Mutations at the interface between a nanobody and a TonB family protein

The target was a TonB family protein from Spongiibacter pelagi, or possibly one domain of it: MAESKCPHDQGIYCPDIEAPRVTELKEGTVQIKYTVLPSGSVSDIEVLESTGDPRWVQAVTGTVHLWKYKKSQKEYKQEFKFSAVLGP

The starting binder was a nanobody (VHH): QVQLQQSGGGLVQAGGSLRLSCAASGRISSGSITGWFRQAPGKEREFVGGIRWSDGSTTYADSVRGRFTISRDDAKATVYLQMNSLKPEDTAVYYCATLPLSISTDEGGGILIWGQGTQVTVSS

Structure prediction before any mutation:
């Protein structure tokens, strides 16, 4: 199992996204856009698209709020795609 | 790639016990979950129970609650299914499955990995 790292090379702290409570394993995808503030904090998380089990949306967005990036002079936007696939 | 190797199973009389094991070939991330499923001939696969790697919390299907227990050994990357008070209705092929979640440069997630299956037969 490879260790997790941050999306994009400016991230410094990205705790893992955890699956929702296990009642049944369900697939889903979530695509988000968010703002990285000059402080490095994440803000304005917007769900661009989601499919499958809607509980993945909360799992992704709830964790992404905790991500931290390097401080910068100007805020910028990032996208992140998450996929939980059950396979064939 | 992580692979899951199942062991245990076999034939047991009603009222008996068995323990199934599901060993991963590598480390499972804390965000991952492992579930147990079973499929009897001619029936759809059904969820038996699952465990979160982050805190060890478990969930069970109503049909097995109180009789089956899921546990894990982080050091061995292994999940166990302890089956007690077995009934003929528990006869099935049992599968473990793990959704190993990770984050990469541009995306995150994972693809469900299945074990090979283990036959459990409970005679009356």
């Amino acid at each position: 199992m490879a260790e997790s790292k941050c999306p994009h090379d400016q991230g410094i702290y990205c705790p893992d996204i955890e699956a929702p409570r296990v009642t049944e394993l369900k697939e889903g995808t979530v695509q988000i856009k968010y703002t990285v503030l000059p402080s490095g904090s994440v803000s304005d998380i917007e769900v661009l698209e989601s499919t499958g089990d809607p509980r993945w949306v909360q799992a992704v967005t709830g964790t992404v709020h905790l991500w931290k990036y390097k401080k910068s002079q100007k805020e910028y936007k990032q996208e992140f795609k998450f996929s939980a696939v059950l396979g064939p | 790639q992580v692979q899951l190797q199942q062991s245990g199973g076999g034939l047991v009389q009603a009222g008996g016990s068995l323990r199934l094991s599901c060993a991963a070939s590598g480390r499972i991330s804390s965000g991952s979950i492992t579930g147990w499923f079973r499929q009897a001939p001619g029936k759809e696969r059904e969820f038996v129970g699952g465990i979160r790697w982050s805190d060890g919390s478990t969930t069970y299907a109503d049909s097995v609650r109180g009789r089956f227990t899921i546990s894990r050994d982080d050091a061995k990357a292994t999940v166990y299914l302890q089956m007690n008070s077995l009934k003929p209705e528990d006869t099935a092929v049992y599968y473990c499955a793990t959704l190993p979640l990770s984050i990469s440069t541009d995306e995150g997630g994972g693809i469900l990995i299945w074990g090979q299956g283990t036959q459990v037969t409970v005679s009356s």

Residues were numbered sequentially along each chain, without an antibody numbering scheme. The site comprised target loops at residues 4–8 and 14–25, the strand E79–A84 with the following V85 and L86, and helical residues including W56 and W67. The binder's CDR1 and CDR2 loops met the longer target loop, while CDR3 ran along the strand. Each effect reported here, like each structure, rests on computation rather than measurement. Every trial was built on, and compared with, the best design so far, termed the parent.

In trial 1, the consequence of S57A and I103Y was stronger predicted binding, and both were retained. Position 57 in CDR2 made no lasting contact in either form. In CDR3, I103 had rested on target C6, P7 and W67. The tyrosine covered P7, C14–I17, W67 and F80 and hydrogen-bonded to the backbone of P15 and I17. A ring with a polar tip plausibly suited this mixture of aromatic side chains and exposed backbone, although neither mutation was tested alone.

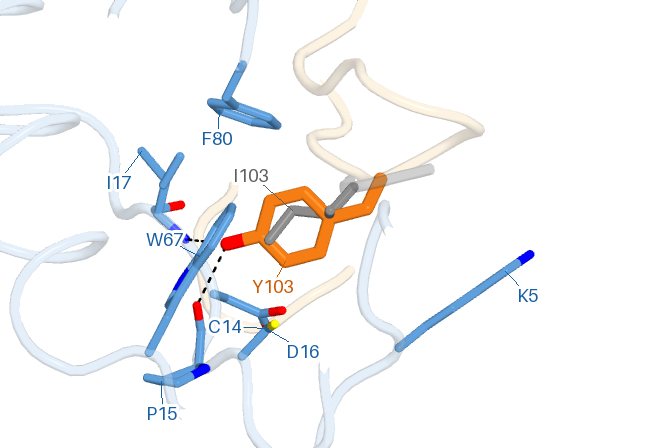
I103Y is shown with target P15, I17, W67 and F80, with the old side chain gray, the new one orange and target residues blue. Here and below, any dashes link polar atoms that lie close in one sampled model; only those that persist from model to model count as bonds in the text.

Trial 2 concerned G50I, which was predicted to help binding and was carried forward. The CDR2 glycine had made no steady contact, whereas isoleucine lay against target V22 and E24, and binder L112 gained contact with target L25. The added hydrocarbon probably filled vacant space.

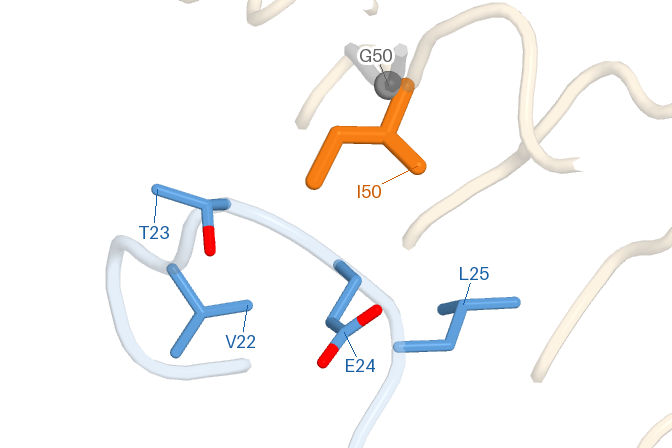
G50I is shown with target V22, T23, E24 and L25.

For the binder carrying I33T in trial 3, predicted association was strongly disfavored relative to the parent. I33 in CDR1 had packed against target A19 and L25, which threonine only grazed. The smaller, polar side chain apparently covered this hydrophobic patch poorly.

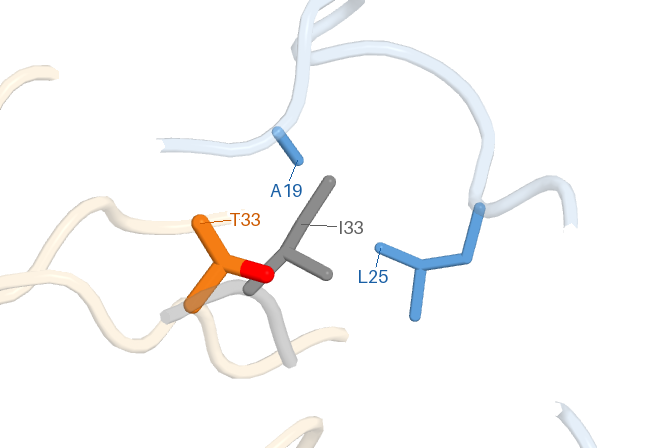
I33T is shown with target A19 and L25.

Trial 4 introduced R52Y; relative to the parent, predicted binding deteriorated. R52 in CDR2 had formed a salt bridge with target E18 and a hydrogen bond to the A19 backbone. Tyrosine lay along A19–R21 and bonded to the backbone of P20 and V22, which seemingly did not repay the lost charge pair.

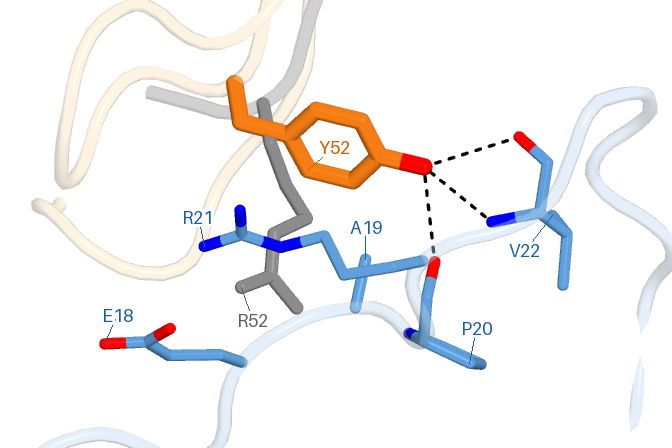
R52Y is shown with target E18 through V22.

When G31R and Y103W were modeled in trial 5, the complex was greatly destabilized. G31 in CDR1 had shared a backbone hydrogen bond with target A19, and Y103 had engaged the patch around I17 and W67. Either larger residue might have crowded its site, but the variant could not be placed reliably.

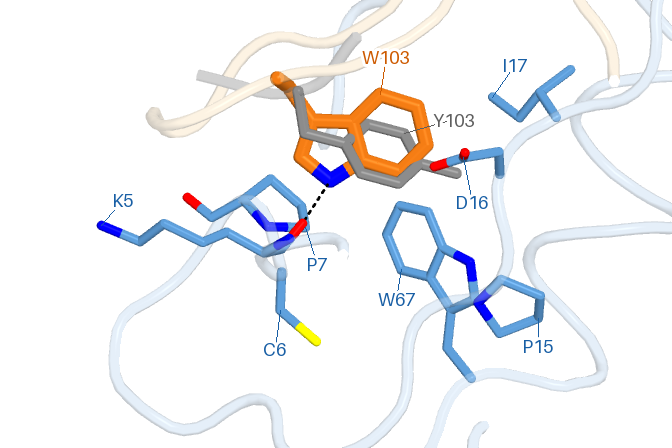
Y103W is shown with target P7, P15, I17 and W67.

In trial 6, S30D and G109Y resulted in much weaker predicted binding. S30 in CDR1 had hydrogen-bonded to target D16, and G109 in CDR3 had brushed F82 and S83. No dependable arrangement emerged, so repulsion from D16 and crowding at the strand both remained possible causes.

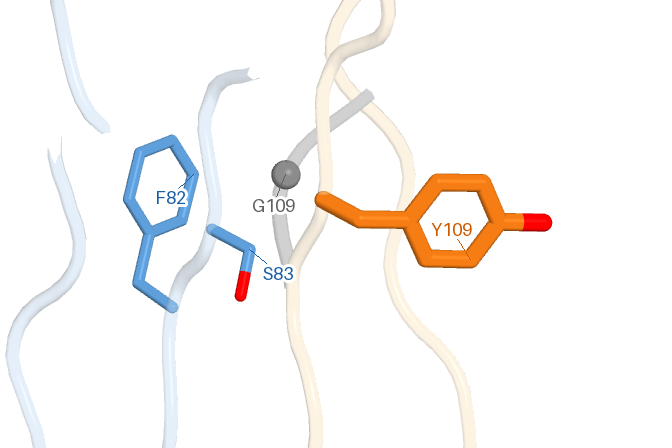
G109Y is shown with target F82 and S83.

Trial 7 turned to G108I, which was predicted to hurt binding severely. This CDR3 position kept its backbone hydrogen bonds to target K81 and S83 and added packing against P7, I17, W67, F80 and F82. However, binder Y103 lost contact with target P7 and C14, and binder L101 with target W56. The isoleucine appeared to compete for surface that the loop already used.

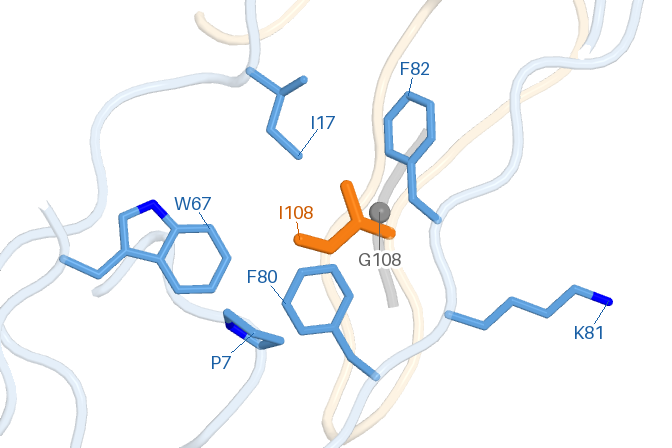
G108I is shown with target P7, I17, W67 and F80–F82.

With L99Q in trial 8, modeled association was far less favorable than for the parent. L99 in CDR3 had rested on target W56. The variant's placement was uncertain, but a polar amide was presumably a poor substitute for leucine against that ring.

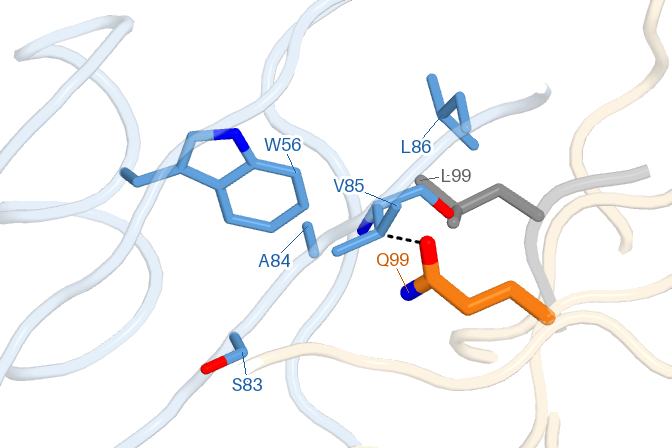
L99Q is shown with target W56 and S83–L86.

Trial 9 combined S54H and L99I; predicted binding declined. In CDR2, histidine kept the serine's hydrogen bond and packing with target E18, but the salt bridge from binder R52 disappeared. I99 met target A84 instead of W56, and binder L101 also left W56. Either loss could have mattered, and the two mutations were not separated.

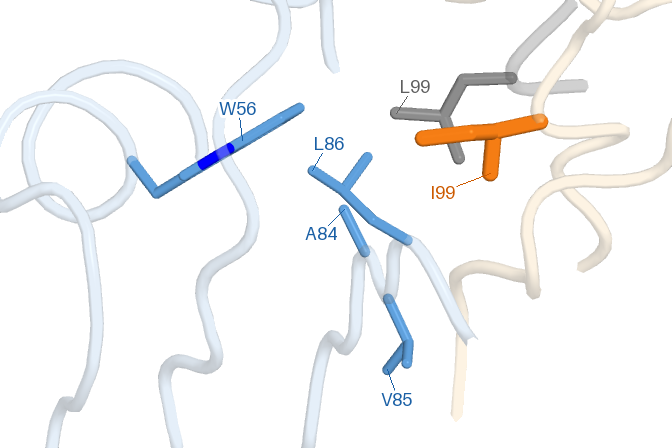
L99I is shown with target W56 and A84–L86.

When D106V was modeled in trial 10, the complex was destabilized. D106 in CDR3 had made backbone hydrogen bonds with target P7 and K81 and had both bonded to and packed against H8. Valine only skimmed these residues, and new contacts from binder T105 and E107 apparently did not compensate.

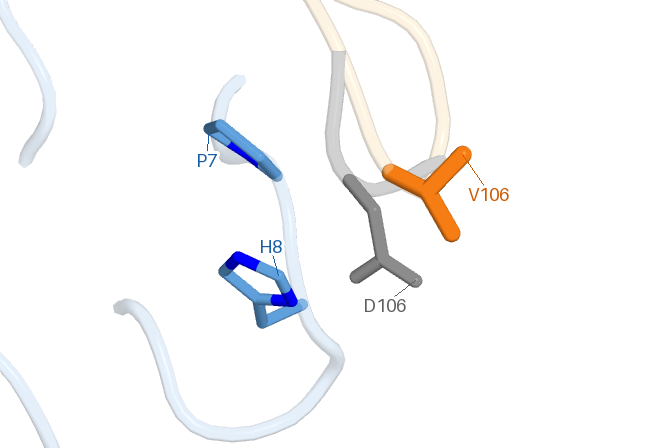
D106V is shown with target P7 and H8.

The consequence of A57Y and G108E in trial 11 was greatly weakened predicted binding. A57 had scarcely reached target R21, while G108 had paired with the backbone of K81 and S83. The variant had no trustworthy pose. The result agreed with a need for glycine at 108, although a contribution from A57Y could not be excluded.

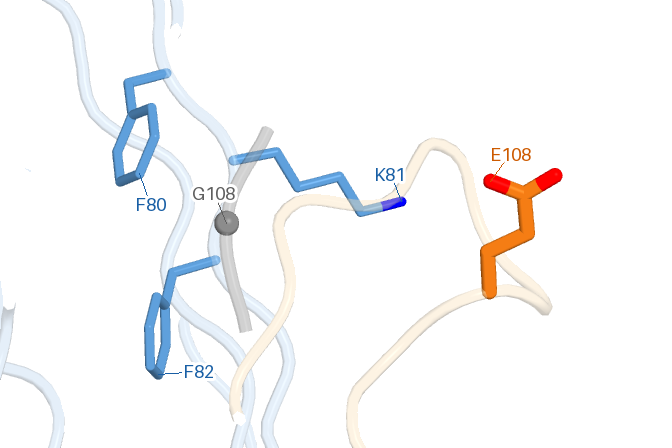
G108E, laid onto the parent's pose, is shown with target F80–F82.

Trial 12 concerned D106F and G110V, which together were predicted to harm binding greatly. D106 had bonded to target P7, H8 and K81, and G110 in CDR3 to the backbone of S83 and V85. Added bulk at either position may have disturbed this pairing, but the structure was too uncertain to tell.

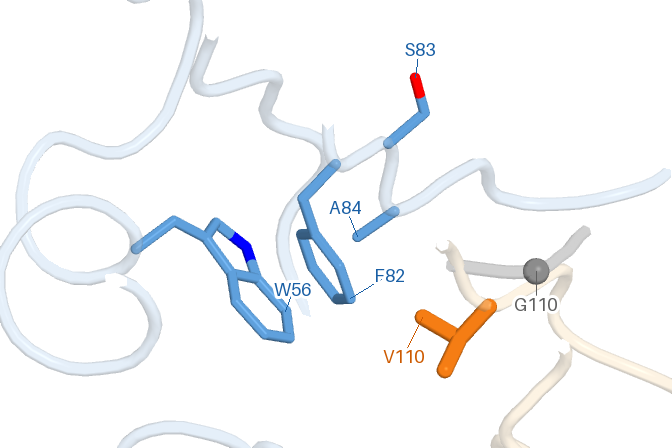
G110V is shown with target W56 and F82–A84.

For the binder carrying G31N in trial 13, computed association was strongly disfavored. Asparagine touched target D16 and bonded to the I17 backbone, replacing the glycine's bond with A19. Binder S30, L101 and Y103 lost contacts with target D16, W56 and P7, respectively, suggesting that a side chain here shifted the binder's seating.

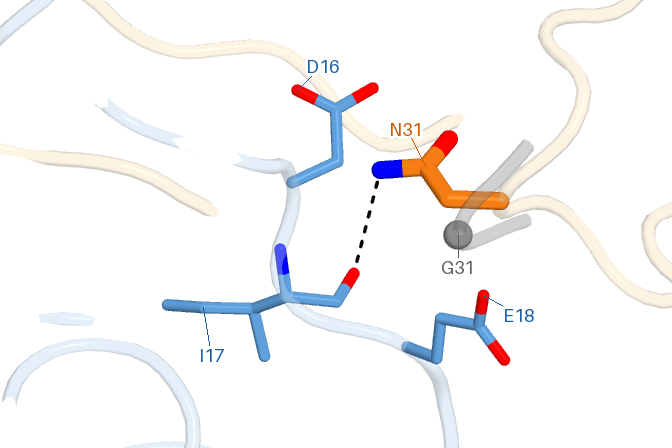
G31N is shown with target D16, I17 and E18.

Trial 14 introduced G110N; predicted binding deteriorated sharply. Asparagine kept the backbone bonds to target S83 and V85 and added another hydrogen bond to S83. Yet binder D106 lost its backbone bonds with target P7 and K81, and binder G108 its bond with K81. The local gain seemed to loosen the pairing further along the loop.

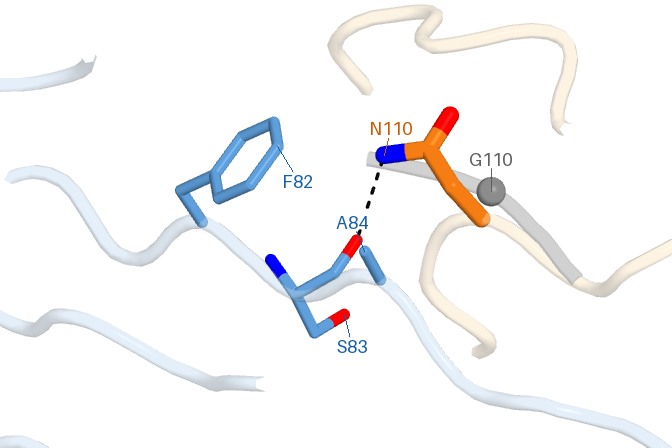
G110N is shown with target F82, S83 and A84.

When S104Y was modeled in trial 15, the complex was stabilized, and this variant became the parent. Serine and tyrosine alike made only glancing contact with target P7 from this CDR3 position, and binder D106 lost its backbone bond with target K81. The contacts did not explain the gain.

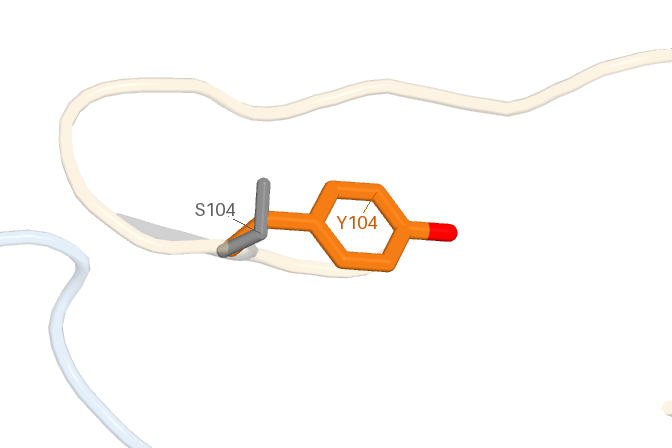
S104Y is shown with no target residue near enough to draw.

In trial 16, L101F and L112F resulted in much weaker predicted binding. In CDR3, L101 had contacted target A19, W56 and F82, whereas phenylalanine met D16, I17 and F82. F112 kept the leucine's contacts, including target L25 and L86, and added packing against A84 and V85. Binder L99 lost target W56, and binder Y103 lost packing against target P15 and D16, so one or both rings may have displaced their neighbors.

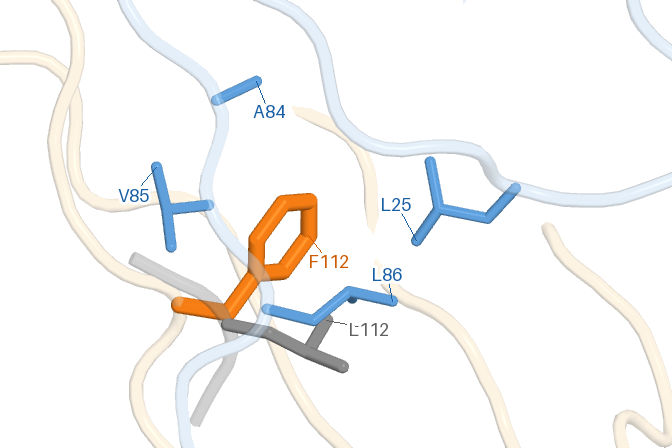
L112F is shown with target L25 and A84–L86.

With L101P and Y103N in trial 17, predicted association was far less favorable than for the parent. No reliable placement was obtained. Proline could have distorted CDR3 and given up the leucine's packing against target W56 and F82, while asparagine lacked the ring that had covered W67 and F80.

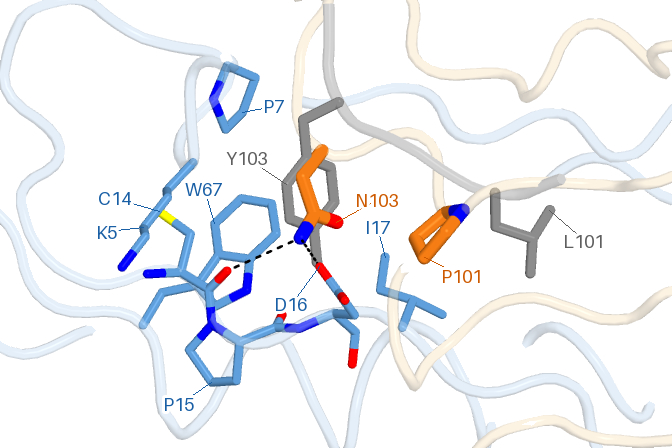
Y103N and L101P are shown with target P7, C14–I17 and W67.

The best design overall carried G50I, S57A, I103Y and S104Y and was predicted to bind far better than the starting nanobody: QVQLQQSGGGLVQAGGSLRLSCAASGRISSGSITGWFRQAPGKEREFVGIIRWSDGATTYADSVRGRFTISRDDAKATVYLQMNSLKPEDTAVYYCATLPLSYYTDEGGGILIWGQGTQVTVSS

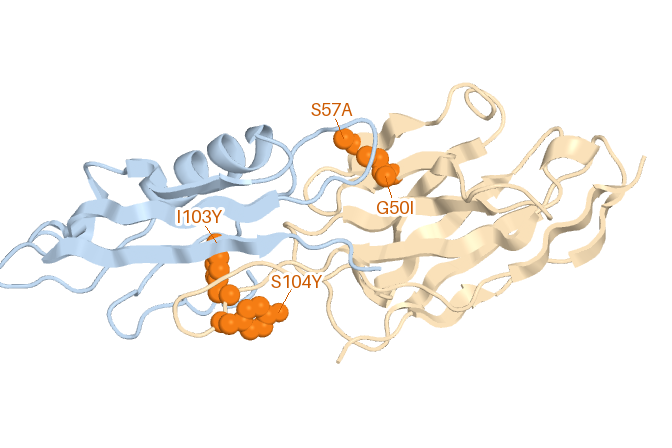
The final complex is shown with the target pale blue, the binder pale orange and the side chains that differ from the start as orange spheres.

Taken together, the predictions favored a binder whose CDR3 paired backbone to backbone with target K81, S83 and V85, with glycine at binder positions 108 and 110. The preferred loop also had tyrosine at 103 against target W67 and F80, leucines at 99 and 101 against target W56, leucine at 112 and aspartate at 106. The evidence for 101, 103 and 112 came only from paired mutations, and the benefit of tyrosine at 104 remained unexplained. Along the target's longer loop, the predictions favored binder glycine at 31, isoleucines at 33 and 50 for hydrophobic packing, and arginine at 52 opposite target E18. They argued against side chains on the backbone-bonded glycines, polar residues at 33 or 99, and new contacts gained at the expense of established ones.